# Fitting a minibinder to a helix and a strand edge

A protein surface that mixes nonpolar side chains, charges and exposed backbone poses a chemical problem: a binder must repay the loss of water at each polar group it covers. Here the surface is a helix, a loop and a strand edge of D-aminoacyl-tRNA deacylase from Desulforamulus reducens, and the binder has 86 residues. All structures, and all verdicts on binding, are computed rather than measured.

Target: MRAVVQRVLKGSVTVNNEVVGKIGQGLVVLLGVGQGDCVDDARYLADKISQLRIFDDEQGKLNLSIQDVKGSILAISQFTLYGDCRKGRRPGYSGAAAPDTARELYESFVQRLVCNGLTTSTGVFQEHMVVEIINDGPVTLLLDSRKGF

Starting binder: DRFLAGLQKDGILKNGQRARVTAEIYEDGDEARFIFRYYIFNKKKNRFEQDREHEQDARVPLKMYRRESSKDIIQNAWEFYDRDQQ

Predicted structure:
């Protein structure tokens, strides 16, 4: 399971010209579900993201987690994190899970974040989404539950 | 806010302490609001006492809440607390 994590001053998601989710200070998380992923992959990434020390303390050091600053998460399902761009001009997506599996594990990921005490906003699964990401830093991290990177 | 569910799990943490986790779930417009409370058994007073610094108030879209997931919700909160107390 793959995630792209971006620290934000704010973020939002718009579907059909309506804002369906927004956050202030926190993280925008793009989550990709791969073939062979299970609930343990979702739990691993949710717990890892909850504990990442990527927020400034009073001395300006990156010592605080999103839990410590009581920030919010905007969680967006993004199968294109499994885009393989190594062959030709068209990305291949054969490593991505089927839509039903991807939905289930994305929902498990979101529930785990809430149970870690994090207010979590979402988009709409399989809809066209316009995502606003006001990256603060910038800070961008790539996570893989299978440790391929 | 409309009350949806009250969940509780009692058990023994990995550190050997006797603990209780509760979740209260409310509908507030198009959101589900989760209030998690954590308790440690005080042997001297023979009662559970709330760990108030760990109390959590978190929100998610109401469509992401399913009543049939109650077992998973309270188990996930238990694992959060158990991990945090190590």
């Amino acid at each position: 399971m793959r995630a792209v994590v971006q620290r934000v001053l704010k973020g939002s998601v718009t579907v059909n010209n309506e804002v369906v989710g927004k956050i202030g200070q926190g993280l925008v998380v793009l989550l990709g579900v791969g073939q062979g992923d299970c609930v343990d992959d979702a739990r691993y990434l949710a717990d890892k993201i909850s504990q990442l020390r990527i927020f400034d303390d009073e001395q300006g050091k990156l010592n605080l987690s999103i839990q410590d600053v009581k920030g919010s998460i905007l969680a967006i399902s993004q199968f294109t994190l499994y885009g393989d761009c190594r062959k030709g001009r068209r990305p291949g997506y054969s490593g991505a899970a089927a839509p039903d599996t991807a939905r289930e594990l994305y929902e498990s990921f979101v529930q785990r974040l809430v149970c870690n005490g994090l207010t979590t906003s979402t988009g709409v699964f399989q809809e066209h989404m316009v995502v606003e990401i006001i990256n603060d830093g910038p800070v961008t991290l790539l996570l893989d539950s299978r440790k391929g990177f | 806010d409309r009350f949806l569910a009250g969940l509780q799990k009692d058990g023994i943490l990995k550190n050997g302490q006797r603990a209780r986790v509760t979740a209260e779930i409310y509908e507030d417009g198009d959101e589900a609001r989760f209030i998690f409370r954590y308790y440690i058994f005080n042997k001297k007073k023979n009662r559970f006492e709330q760990d108030r610094e760990h109390e959590q108030d978190a929100r998610v879209p109401l469509k992401m809440y399913r009543r049939e997931s109650s077992k998973d919700i309270i188990q996930n909160a238990w694992e959060f607390y158990d991990r945090d107390q190590q």

Each round edits the incumbent, the best design so far. Target residues are always marked as such; all others belong to the binder.

## The pairing strand and the second helix

Problem 1. Is binding better after R59Y and A77L?

Solution. No, it is predicted to be worse. Strand residue 59 keeps its backbone hydrogen bonds to target T119 and T120, and helix residue 77 still only grazes target C115. However, P61, K63 and N76 lose contacts, suggesting that added bulk at either site shifts the fit.

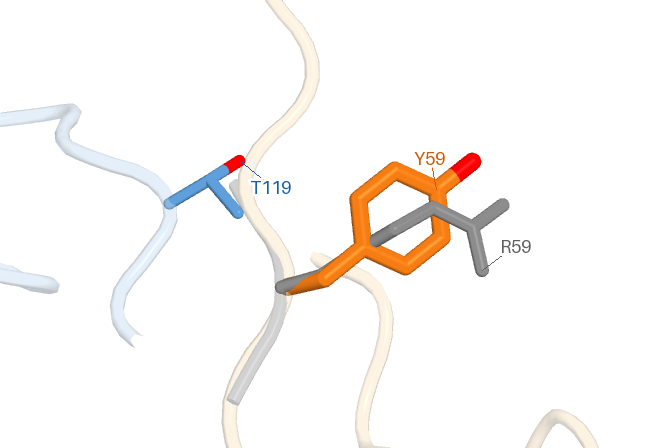
R59Y beside target T119, with the old side chain gray, the new one orange and the target blue. These views use one predicted model apiece and draw its polar contacts as dashes; the discussion ignores those that don't recur across predictions.

Problem 2. How do Y38R and F80Q change affinity?

Solution. Predicted affinity is about the same, so the incumbent stays. Strand residue 38 remains marginal, and glutamine rests against target N116 as phenylalanine did. Although N76 and R83 lose hydrogen bonds, the ring at helix position 80 appears dispensable.

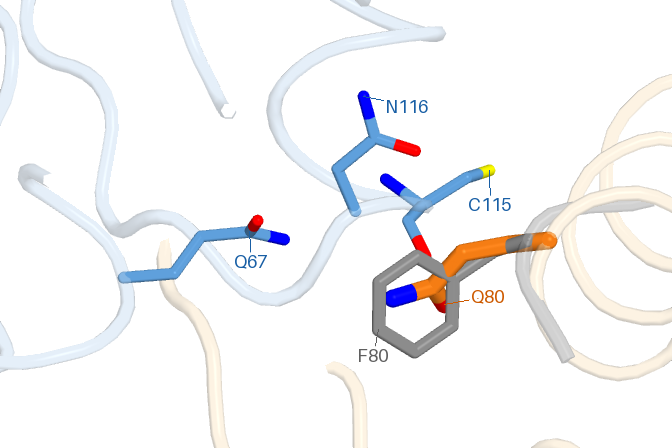
F80Q with target Q67, C115 and N116.

Problem 3. You are considering ordering the variant with D57T and A58T. Should it bind better or worse?

Solution. Better, by prediction, and both edits carry forward. Residue 57 still only brushes target T119, while T58 extends its packing from target G117 to L118. Threonine's branched side chain suits strands, so either edit could help.

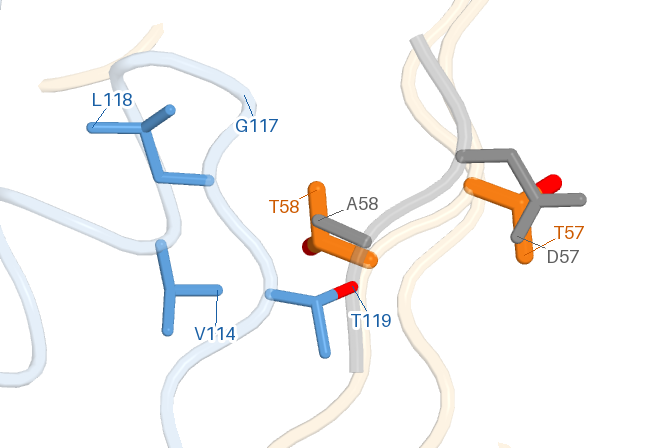
A58T and D57T with target V114, G117, L118 and T119.

Problem 4. Would you expect S69Q and I73S to destabilise the complex?

Solution. Yes, the predicted loss is large, and no reliable pose emerges. Loop residue S69 was peripheral, but I73 packed against target Q111 and C115. Small, polar serine probably cannot replace that contact, though neither edit is tested alone.

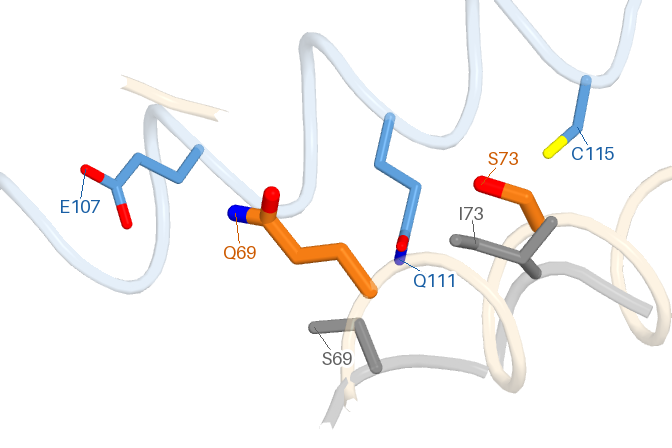
I73S and S69Q laid onto the earlier pose, with target E107, Q111 and C115.

Problem 5. Where does the variant with D72L and F80I land relative to the incumbent?

Solution. Far below it in predicted binding. L72 meets target S108, and I80 reaches target R112 and C115 as well as N116. Yet R59 loses its backbone bond to target T119, so the extra helix packing may come at the strand's expense.

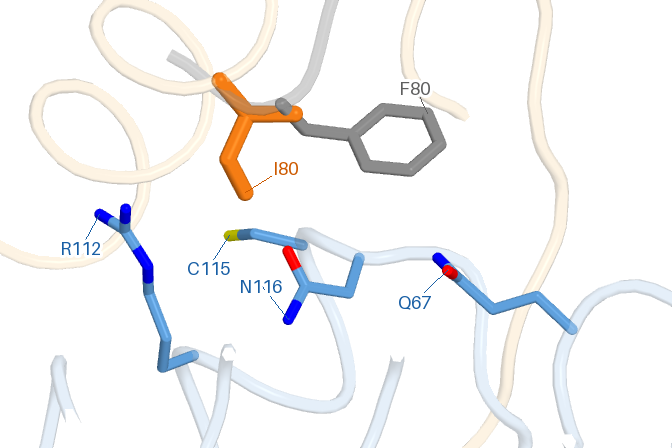
F80I with target Q67, R112, C115 and N116.

Problem 6. Do S69R and D72H improve binding?

Solution. No, modelled binding is worse. Neither position makes much contact before or after. K63 loses its hydrogen bond to target G123, and R67 replaces R66 in the salt bridge to target E107, but these shifts offer no clear explanation.

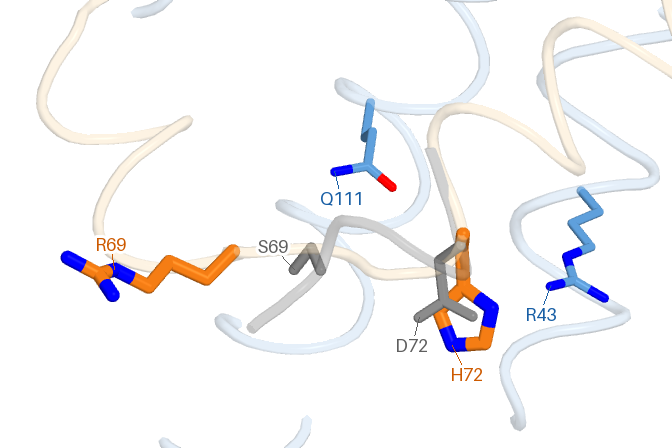
D72H and S69R with target R43 and Q111.

## The nonpolar patch and its borders

Problem 7. What does F36L do to affinity?

Solution. It is predicted to lower it sharply, leaving no dependable pose. From the binder's sheet, F36 covered target V114 and C115. Leucine is also nonpolar, so the ring's size and shape probably matter.

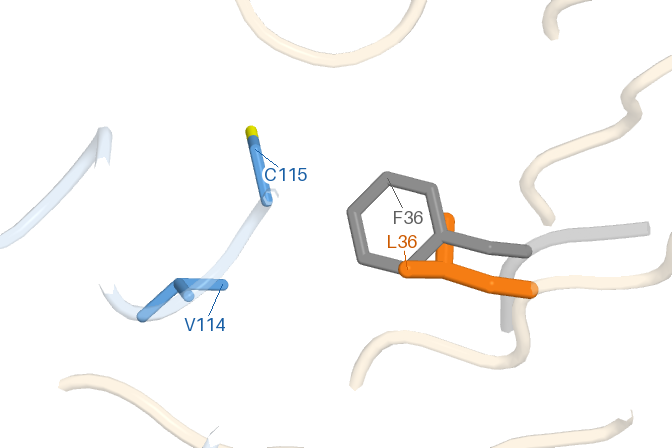
F36L with target V114 and C115.

Problem 8. Would an R59E variant be a better or worse binder to order?

Solution. Far worse, by prediction, with no convincing pose. R59 bonded to target T119 and T120 through its backbone, which glutamate also has. Charge reversal may be responsible, but the contacts do not show how.

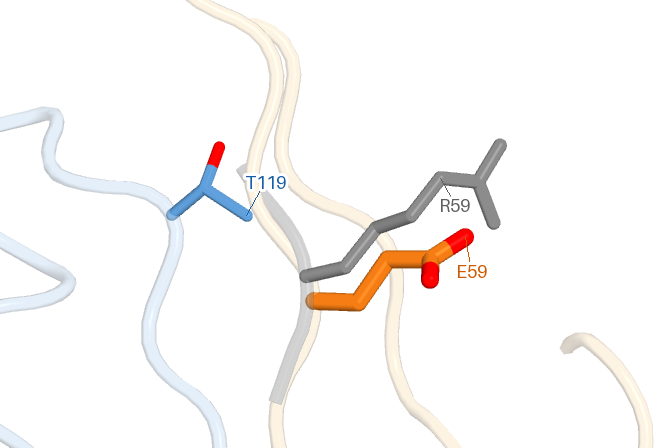
R59E beside target T119.

Problem 9. Are R59W and M64Y likely to destabilise the complex?

Solution. Yes, computed stability falls greatly. W59 keeps the backbone bonds, and Y64, in the first helix, meets target Y106, E107, V110 and T122 just as methionine did. K63 loses its bond to target G123, but the contacts hardly explain so large a drop.

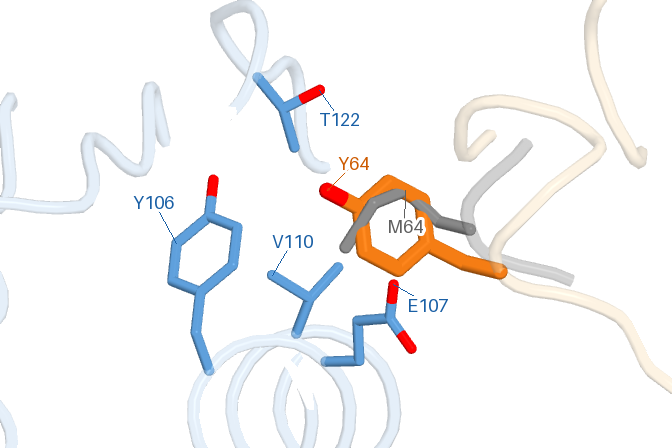
M64Y with target Y106, E107, V110 and T122.

Problem 10. Where do R59P and N76D place the design?

Solution. Far below the incumbent in the prediction, without a trustworthy pose. Proline lacks the backbone NH used in strand pairing. N76 hydrogen-bonded to target R112 and lay against target C115, where aspartate might partly bury a charge. Either could hurt.

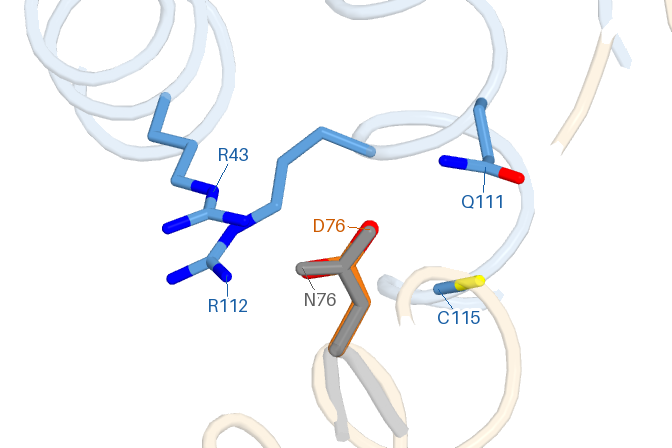
N76D laid onto the earlier pose, with target R43, Q111, R112 and C115.

Problem 11. Is binding better after E68F, or not?

Solution. Better, yes, as modelled, and this becomes the incumbent. The loop glutamate had no lasting contact, whereas phenylalanine lies against target V110 and Q111, probably extending the buried nonpolar surface. R67 also takes over the salt bridge to target E107 from R66, and K63 loses its hydrogen bond.

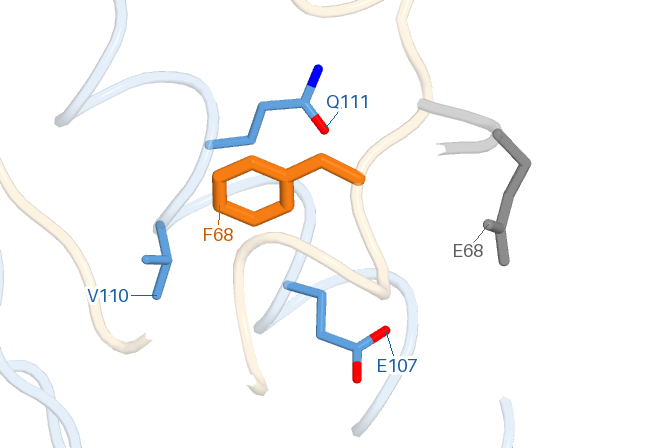
E68F with target E107, V110 and Q111, the old binder laid onto the new pose.

Problem 12. How do F36L and E79K together change affinity?

Solution. Expected affinity drops steeply. L36 keeps target C115 but loses target V114. Helix residue 79 trades a salt bridge with target R112 for a like charge near target R43. That looks unfavorable, although F36L alone was already very costly.

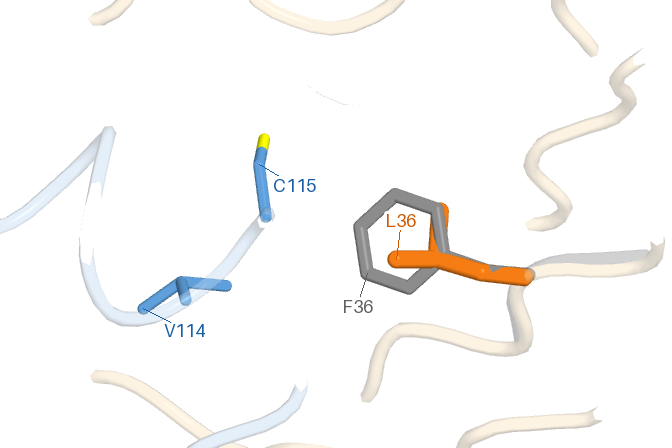
F36L with target V114 and C115.

## Around the target's loop and helix

Problem 13. Before ordering a variant with T58A and D84K, would you expect better or worse binding?

Solution. Better; predicted binding improves, and both edits are kept. Alanine retains target G117 and L118 and adds target V114, while helix residue 84 goes from no stable contact to grazing target Q67. Either could contribute, so alanine is not shown to beat threonine.

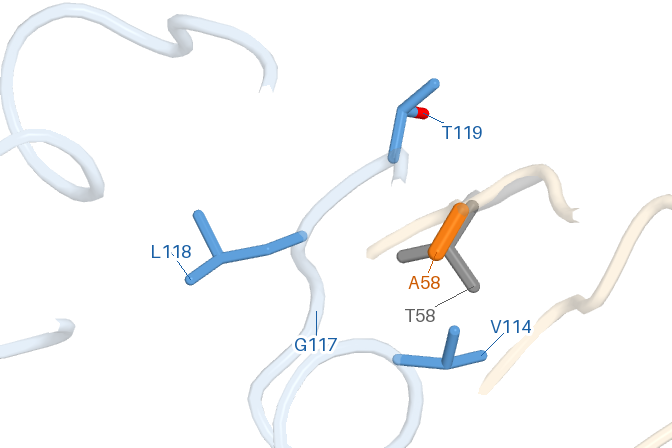
T58A with target V114, G117, L118 and T119.

Problem 14. Would A58D and F80N destabilise the complex?

Solution. Yes, severely in the model, which finds no reliable pose. A58 sat against target V114, G117 and L118, where a carboxylate would probably shed water without compensation. Replacing F80 beside target N116 may add to the cost.

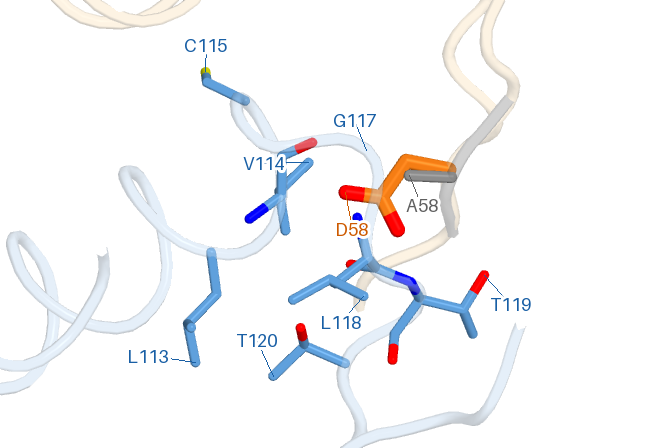
A58D laid onto the earlier pose, with target L113 through T120.

Problem 15. Where does the variant with H54T and R59K land?

Solution. On par in predicted binding, so the incumbent stays. Loop residue 54 makes no lasting contact either way, and lysine preserves the backbone bonds to target T119 and T120. Alongside the earlier substitutions, this suggests that position 59 prefers a flexible, positive side chain.

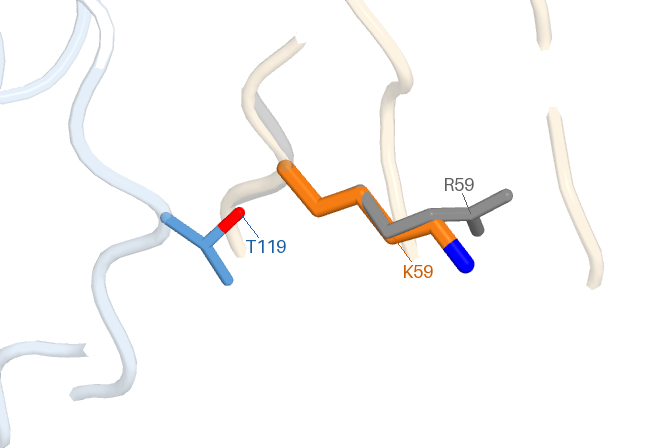
R59K beside target T119.

Problem 16. Is binding better with Y38E and V60I?

Solution. No, it is computed to be worse. Residue 38 loses its faint contact with target C115. I60 keeps target V114 and adds target T120, but A58 slips off target V114, and I73 off target Q111 and C115. Either the bulk or the new charge may disturb the packing.

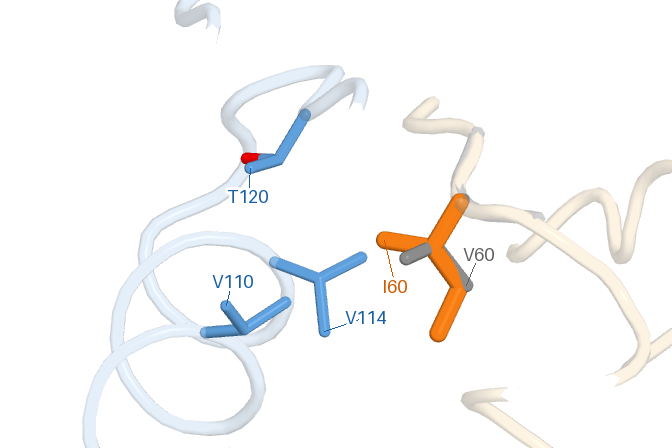
V60I with target V110, V114 and T120.

Problem 17. How do F68Y and F80S affect affinity?

Solution. They are predicted to lower it. Y68 gains hydrogen bonds to the backbone of target E107 and Q111, and S80 bonds to target N116. However, residue 68 leaves target V110, and A58 and I73 lose packing. The polar gains apparently do not repay those losses.

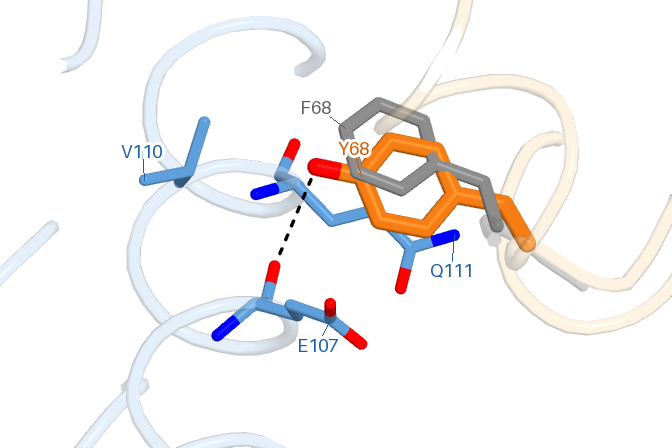
F68Y with target E107, V110 and Q111.

## The whole interface

The best design comes from round 13. It differs from the start by D57T, E68F and D84K, has a confidently modelled interface and is predicted to bind far better.

Final binder: DRFLAGLQKDGILKNGQRARVTAEIYEDGDEARFIFRYYIFNKKKNRFEQDREHEQTARVPLKMYRRFSSKDIIQNAWEFYDRKQQ

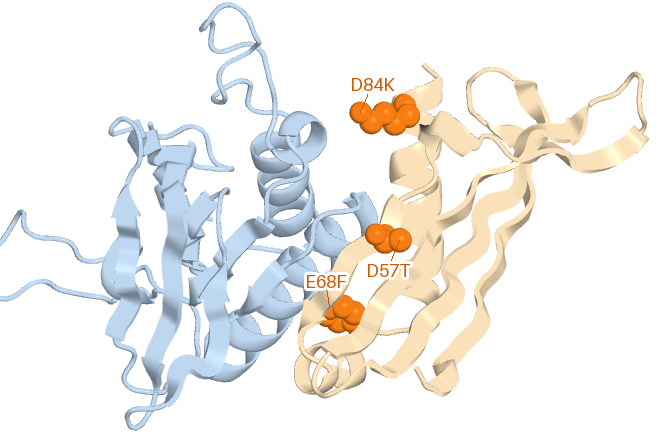
The final complex, with the target pale blue, the binder pale orange and side chains that differ from the start as orange spheres.

The predictions favor nonpolar cover over target V110, V114 and C115, supplied by F34, F36, V60, M64, F68 and I73. Single edits support phenylalanine at 36 and 68 most directly. Along the target's loop and strand, they favor a small, uncharged residue at 58 and arginine or lysine at 59, with its backbone bonds intact.

At the rim, the favored design pairs R67 with target E107, N76 and E79 with target R112, and R83 with target D47. Position 80 appears to accept phenylalanine or glutamine. The predictions argue against shrinking F36 or making 59 acidic and, less certainly because the edits were paired, against serine at 73, aspartate at 58, proline or aromatics at 59, lysine at 79, and trading nonpolar packing for hydrogen bonds.